The target is an EthD domain-containing protein from Helotiales.

Target sequence: MTGIATIFYPADATFNLAHYRDKHMPLVLSLWKDIGLSHYFITEMDPECGYCMQVILLWDNIDHFREALESPSAETLMADVPNFSDKGPVILFGTQVGSSK

Starting antibody Fv, with heavy (HC) and light (LC) chains each numbered sequentially: VH: EVQLQESGPSLVKPSQTLSLTCSVTGDSISIEWWSWIRKFPGNKLEYMGYIDKDGNTRYHPSLKSRISITRDTSKNQYYLQLNSVTTEDTATYYCASDGMEVWGAGTTVTVSS VL: DIVLTQSPATLSVTPGDSVSLSCRASQSVIFLLHWYQQKSHESPRLLIKYADKLESGIPSRFSGSGSGTDFTLSINSVETEDFGMYFCQQRIGGQGTFGGGTKLEIK

Co-folded model of the target and the binder:
Amino acid sequence: MTGIATIFYPADATFNLAHYRDKHMPLVLSLWKDIGLSHYFITEMDPECGYCMQVILLWDNIDHFREALESPSAETLMADVPNFSDKGPVILFGTQVGSSK
Amino acid sequence: EVQLQESGPSLVKPSQTLSLTCSVTGDSISIEWWSWIRKFPGNKLEYMGYIDKDGNTRYHPSLKSRISITRDTSKNQYYLQLNSVTTEDTATYYCASDGMEVWGAGTTVTVSS
Amino acid sequence: DIVLTQSPATLSVTPGDSVSLSCRASQSVIFLLHWYQQKSHESPRLLIKYADKLESGIPSRFSGSGSGTDFTLSINSVETEDFGMYFCQQRIGGQGTFGGGTKLEIK
């Protein structure tokens, strides 16, 4: 079943979109595609939402997202966060239970 | 079924090197990652480090200068080496599988003159 | 470094009581919090993974809850076989740390 992880960064973060889009997320995909990450979607949030940035991660199984967070690659990815954000993320996740297609 | 068994000396003198072996059956050590954990007198557990499927290691920061984890995939064994031991290294040592779902029986090592 | 603080250090109960054991993390570990039981002269046994997932073969009287920094292991109607040590562990990045443990003992 498709797993969905949603990651938000706070609106008051000093955020480097170029690094996130061009360096960080490509690194995430390269490290996690063999663990089950298939796609990501980056959204620059409307400021009134309380967040500046969102990414959606599609997984072949949400348990693989859990496993990815416990893998050594997660430490590499967490160490890169200061290069694009001075605030930590909010992480929400679950299993897709429906879609229009 | 994966099984792990620790082996090595039960008594080591201060300043010597502690060397332990974990023998793994029921799975190849080359496809998973494998850990060492120790339990001190007083029931405190310390995660010591691991070796991954590619042979890369990561160690607890407090042990980083003294610890080495290695493996021999042909023997399906991995090893703990802890240099320059003191009485504070007296503990029961465990090896454990990926996710720590399976643990060895443990081997008690006393560091004493 | 992430520090896990377990409370109480010792919990004395009579079989049949229901109990809750606390684990607090010094910073968010999301849901990457696991619970182990260790009885005298035995290896640790995984009870709960990912905060609330009961491991196969573990009695349903055990349950876990919490997220972020505050986690609870609950035992509904303690049995005599449940006495021993309980440890929480966080596993962000694959290199985890353990809490100091809670001893569950007979009153």

All structures and outcomes here are computed predictions, and none is a laboratory measurement.

## Mutant 1

Problem: LC Leu32 touches target Leu69 and Glu70, and LC Arg91 forms a salt bridge with that glutamate. What does LC L32N/R91N do?

Solution: Predicted affinity falls sharply, and the starting design stays the reference. The mutant cannot be placed reliably, perhaps because asparagines supply neither hydrophobic surface nor positive charge.

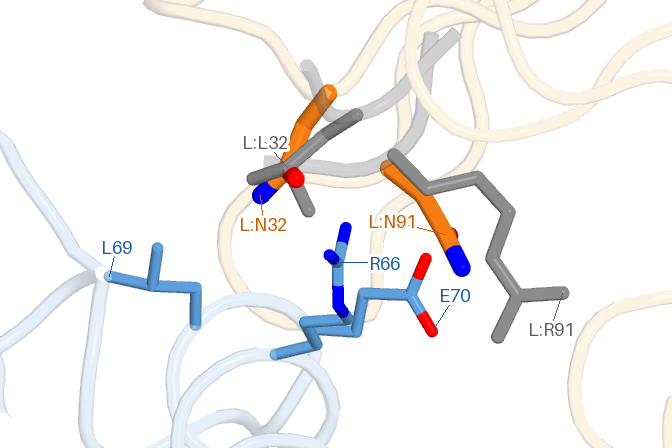
LC L32N/R91N, with old side chains gray, new ones orange, and target Arg66, Leu69 and Glu70 blue. Throughout, dashed lines are the polar contacts of just the one model drawn; only those that persist from model to model count as bonds in the text.

## Mutant 2

Problem: HC Arg58 in CDR-H2 pairs with target Glu75, while LC Ile92 in CDR-L3 touches target Met78. How does HC R58Y with LC I92L fare?

Solution: Predicted binding is greatly improved, making this the reference. LC Leu92 keeps the methionine contact, HC Tyr58 has no steady partner, and HC Trp33 now meets target Ser71. The lost salt bridge seems dispensable, though neither swap can be credited alone.

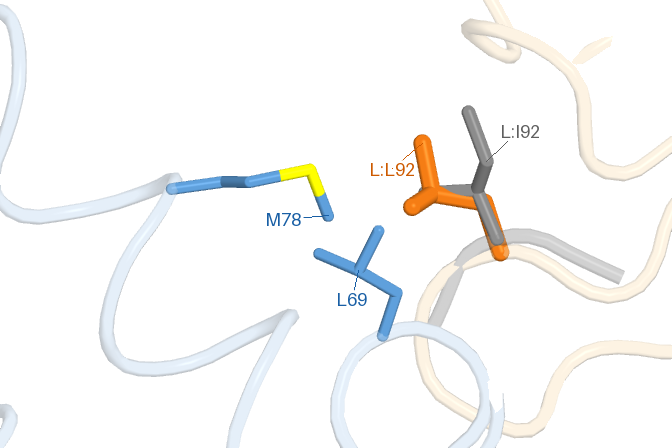
LC I92L beside target Leu69 and Met78.

## Mutant 3

Problem: LC Ile30 rests against target Leu69 and Ile91, and LC Arg91 pairs with target Glu70. What follows from LC I30M/R91H?

Solution: Computed binding goes down steeply. LC Met30 keeps only target Ile91, and LC His91 touches the glutamate without a salt bridge. Histidine, shorter and mostly neutral, probably replaces arginine poorly.

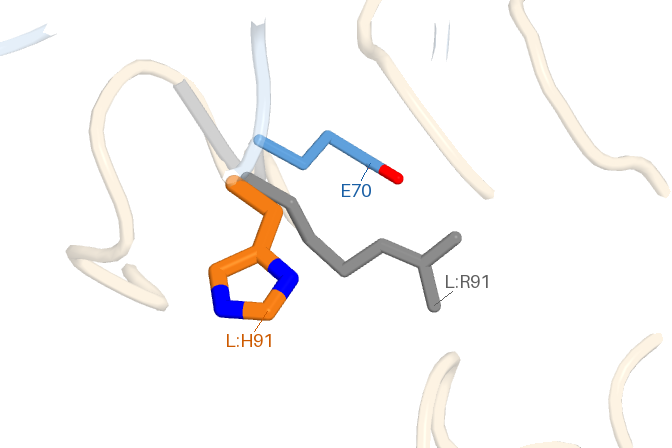
LC R91H beside target Glu70.

## Mutant 4

Problem: HC Trp33 touches target Ser71 and Pro72, and LC Gly93 makes a backbone hydrogen bond with target Leu69. Does HC W33D with LC G93A help or hurt?

Solution: The pair is predicted to be helpful and joins the reference. HC Asp33 makes no lasting contact, but HC Tyr58 reaches target Pro72. LC Ala93 keeps the hydrogen bond and adds target Ala74 and Glu75, so its methyl group may fill a small gap against the helix.

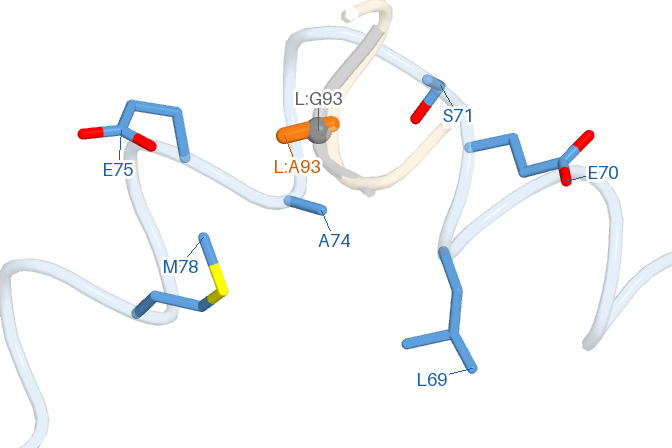
LC G93A beside target Leu69, Ala74 and Glu75.

## Mutant 5

Problem: LC Arg91 pairs with target Glu70, and LC Ala93 nestles against target Ala74 and Glu75. What about LC R91K/A93V?

Solution: The modelled interaction gets much weaker, with no dependable arrangement. Lysine keeps the charge but may miss arginine's geometry, or branched valine may crowd the helix.

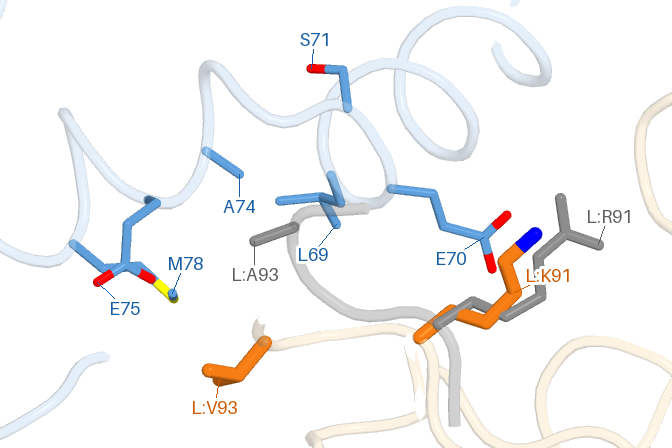
LC R91K/A93V overlaid on the reference pose, near target Glu70, Ala74 and Glu75.

## Mutant 6

Problem: In CDR-L1, LC Phe31 lies against target Phe65, Arg66, Leu69 and Phe93, and LC His34 hydrogen-bonds to target Glu70. What does LC F31H/H34K change?

Solution: Predicted binding is greatly reduced. LC His31 only grazes target Phe93, LC Lys34 finds no stable partner, and LC Arg91 loses its salt bridge. A polar ring likely suits this mostly hydrophobic patch poorly, and lysine may disturb the contacts around the glutamate.

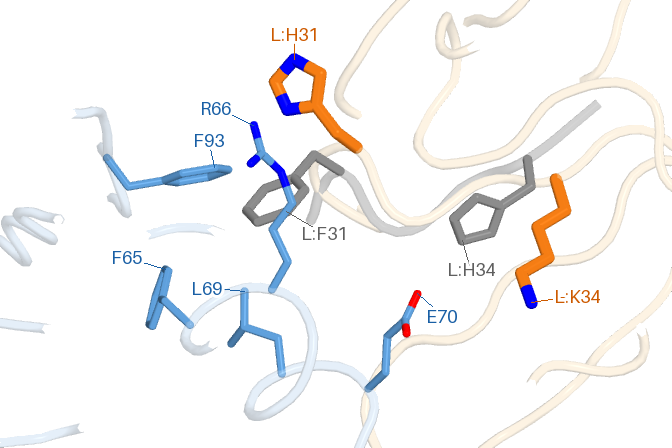
LC F31H/H34K beside target Phe65, Leu69, Glu70 and Phe93.

## Mutant 7

Problem: LC Phe31 covers that same patch, while LC Leu32 touches target Leu69 and Glu70. How does LC F31H/L32E fare?

Solution: Predicted affinity falls a long way, and the new contacts are uncertain. Both swaps remove hydrophobic surface, and LC Glu32 may repel target Glu70.

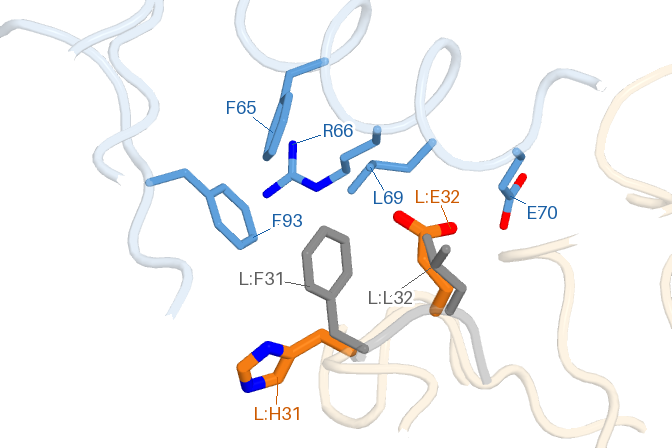
LC F31H/L32E overlaid on the reference pose, near target Leu69, Glu70 and Phe93.

## Mutant 8

Problem: HC Met100 in CDR-H3 has no regular target contact, and LC Lys53 sits near the likewise positive target Arg66. What does HC M100G with LC K53E do?

Solution: Computed binding goes down. LC Glu53 gains a salt bridge with target Arg66, so the contacts do not explain the loss. Glycine might loosen CDR-H3.

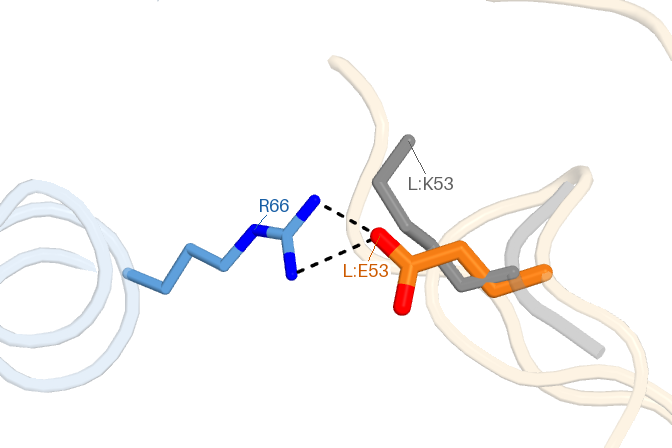
LC K53E beside target Arg66.

## Mutant 9

Problem: HC Tyr58 touches target Pro72, and LC Leu92 touches target Met78. What if HC Y58R and LC L92I restore the starting residues?

Solution: The reversal is predicted to be harmful. HC Arg58 regains its salt bridge with target Glu75, and LC Ile92 still meets the methionine. As in mutant 2, the shape of tyrosine, leucine or both seems to outweigh that charge pair.

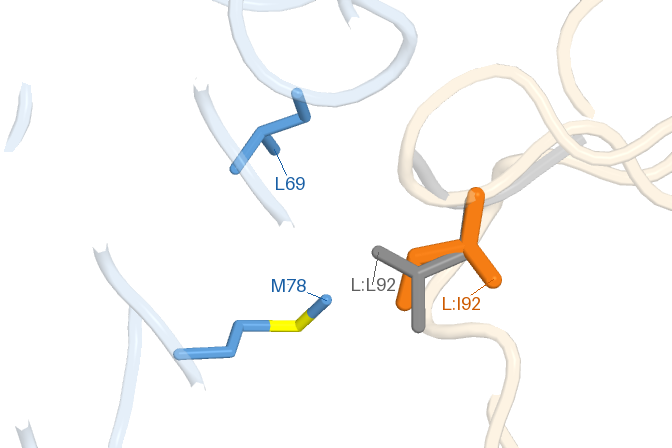
LC L92I beside target Leu69 and Met78.

## Mutant 10

Problem: LC Leu32 contacts target Leu69 and Glu70, and LC Arg91 offsets the latter's charge. What comes of LC L32I/R91L?

Solution: The modelled interaction gets far weaker. Both positions still touch the same residues, but the salt bridge is gone, suggesting that the glutamate needs a charged partner as well as packing.

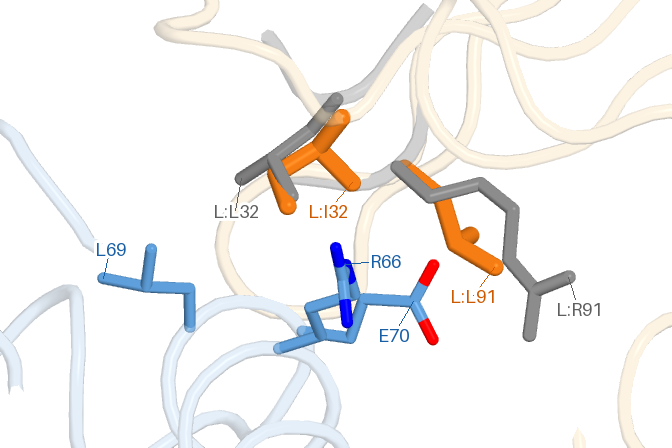
LC L32I/R91L beside target Arg66, Leu69 and Glu70.

## Mutant 11

Problem: HC Tyr50 brushes target Pro72, while LC Tyr50 leans on target Arg66 and Glu70. How does HC Y50F with LC Y50R fare?

Solution: Predicted binding is strongly reduced. HC Phe50 settles against the proline. LC Arg50 loses the glutamate and touches target Arg66, which LC Lys53 no longer approaches. Repulsion between the arginines is a plausible cause.

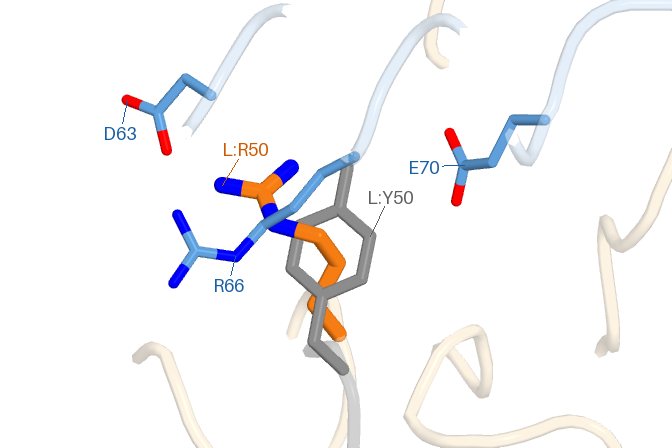
LC Y50R beside target Asp63, Arg66 and Glu70.

## Mutant 12

Problem: LC Ile30 touches target Leu69 and Ile91, and LC Phe31 covers the patch around target Phe93. What does LC I30V/F31W do?

Solution: Computed binding goes down sharply, leaving no trustworthy placement. Tryptophan may be too bulky, or valine too short.

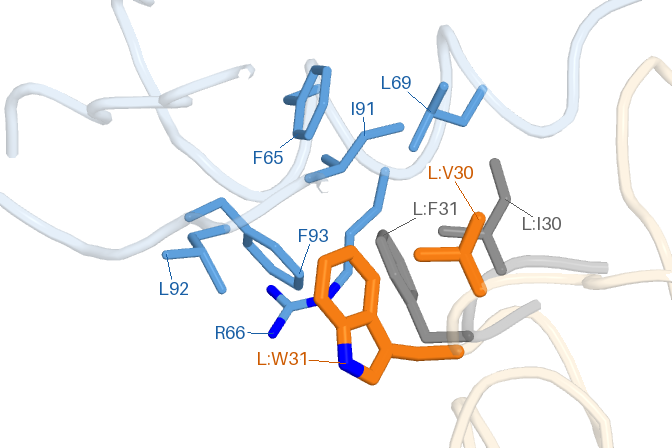
LC I30V/F31W beside target Phe65, Leu69, Ile91 and Phe93.

## Mutant 13

Problem: HC Gly99 in CDR-H3 has no consistent target partner, and LC Ile30 touches target Leu69 and Ile91. What about HC G99K with LC I30L?

Solution: Predicted affinity rises, and this becomes the reference. HC Lys99 lies against target Glu67 and forms a salt bridge, while LC Leu30 keeps only target Leu69. The new charge pair is a likely contributor, though it is not tested alone.

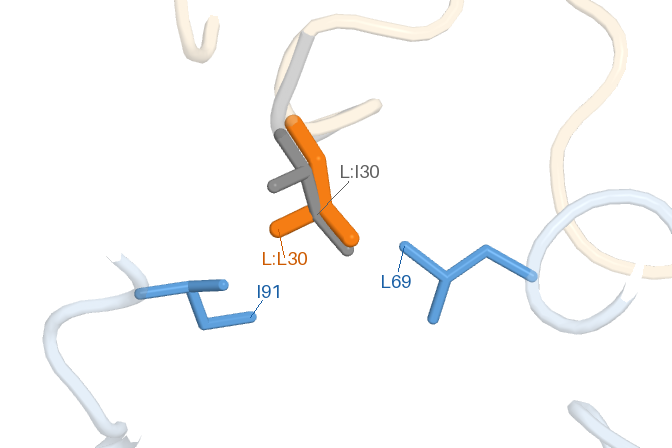
LC I30L beside target Leu69 and Ile91.

## Mutant 14

Problem: LC Leu32 touches target Leu69 and Glu70, and LC Gly94 shares a backbone hydrogen bond with that glutamate. Does LC L32F/G94I help or hurt?

Solution: It is predicted to be very harmful. No clear binding arrangement emerges, possibly because the larger side chains prevent the backbones from meeting.

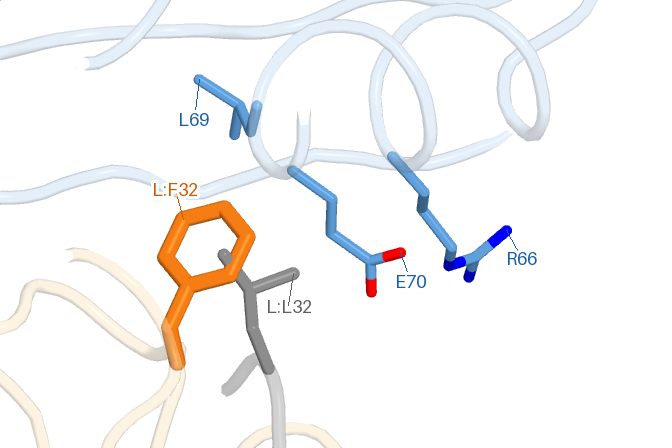
LC L32F beside target Arg66, Leu69 and Glu70.

## Mutant 15

Problem: LC Arg91 pairs with target Glu70, and LC Ala93 meets target Leu69, Ala74 and Glu75. What follows from LC R91K/A93I?

Solution: Predicted affinity falls steeply, and the placement is uncertain. As in mutant 5, lysine arrives with a branched residue, so altered salt-bridge geometry, crowding or both could be responsible.

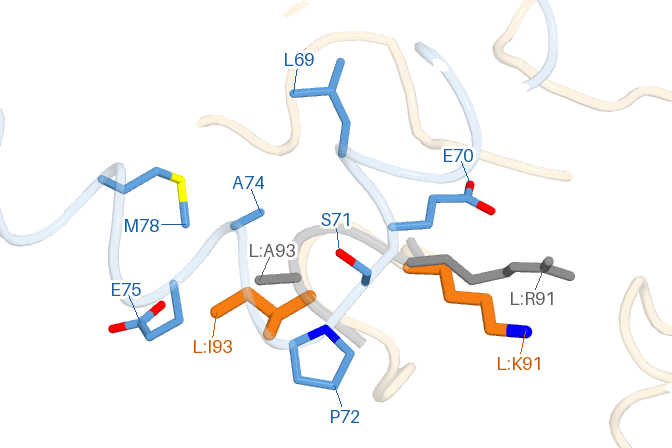
LC R91K/A93I overlaid on the reference pose, near target Glu70, Ala74 and Glu75.

## Mutant 16

Problem: LC Leu32 contacts target Leu69 and Glu70, and LC Leu92 contacts target Met78. How does LC L32D/L92Q fare?

Solution: The modelled interaction gets much weaker, and its contacts cannot be read reliably. Polar side chains probably sacrifice hydrophobic packing, and aspartate may repel the glutamate.

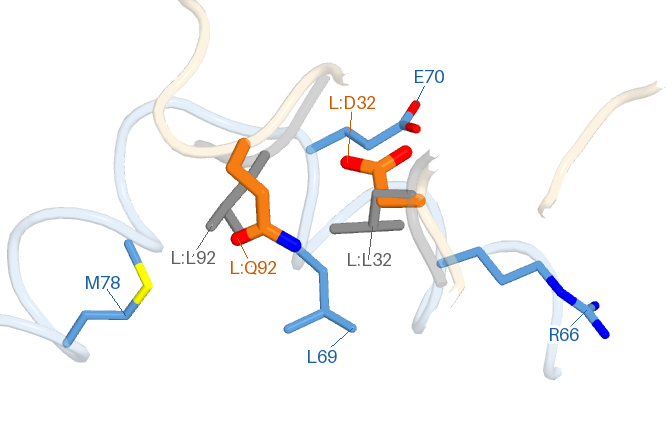
LC L32D/L92Q overlaid on the reference pose, near target Leu69, Glu70 and Met78.

## What the predictions favor

Mutant 13 is the best design, with predicted binding greatly improved over the start. It carries HC W33D/R58Y/G99K and LC I30L/I92L/G93A.

Final sequence: VH: EVQLQESGPSLVKPSQTLSLTCSVTGDSISIEDWSWIRKFPGNKLEYMGYIDKDGNTYYHPSLKSRISITRDTSKNQYYLQLNSVTTEDTATYYCASDKMEVWGAGTTVTVSS VL: DIVLTQSPATLSVTPGDSVSLSCRASQSVLFLLHWYQQKSHESPRLLIKYADKLESGIPSRFSGSGSGTDFTLSINSVETEDFGMYFCQQRLAGQGTFGGGTKLEIK

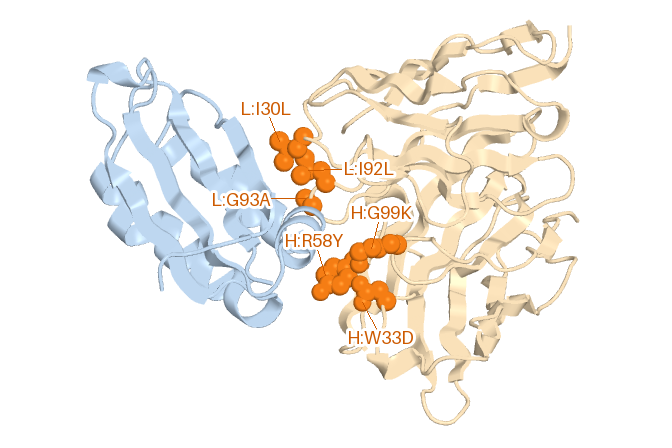
The final complex, with the target pale blue, the binder pale orange and side chains changed from the start as orange spheres.

The predictions favor a light chain that surrounds target Glu70, with a salt bridge from LC Arg91, hydrogen bonds from LC His34 and the LC Gly94 backbone, and packing from LC Leu32 and Tyr50. They also favor hydrophobic side chains nearby: LC Leu30, Phe31 and Leu32 around target Leu69, and LC Leu92 on target Met78. Small residues appear to suit LC positions 93 and 94, where the backbones meet. The heavy chain adds positive HC Lys99 at target Glu67 and aromatic HC Tyr58 at target Pro72.

The predictions disfavor replacing LC Arg91, putting polar or larger residues at LC 31 and 32, branching at LC 93 and 94, and facing target Arg66 with arginine at LC 50. Because every swap comes with a partner, these single-position preferences remain inferences.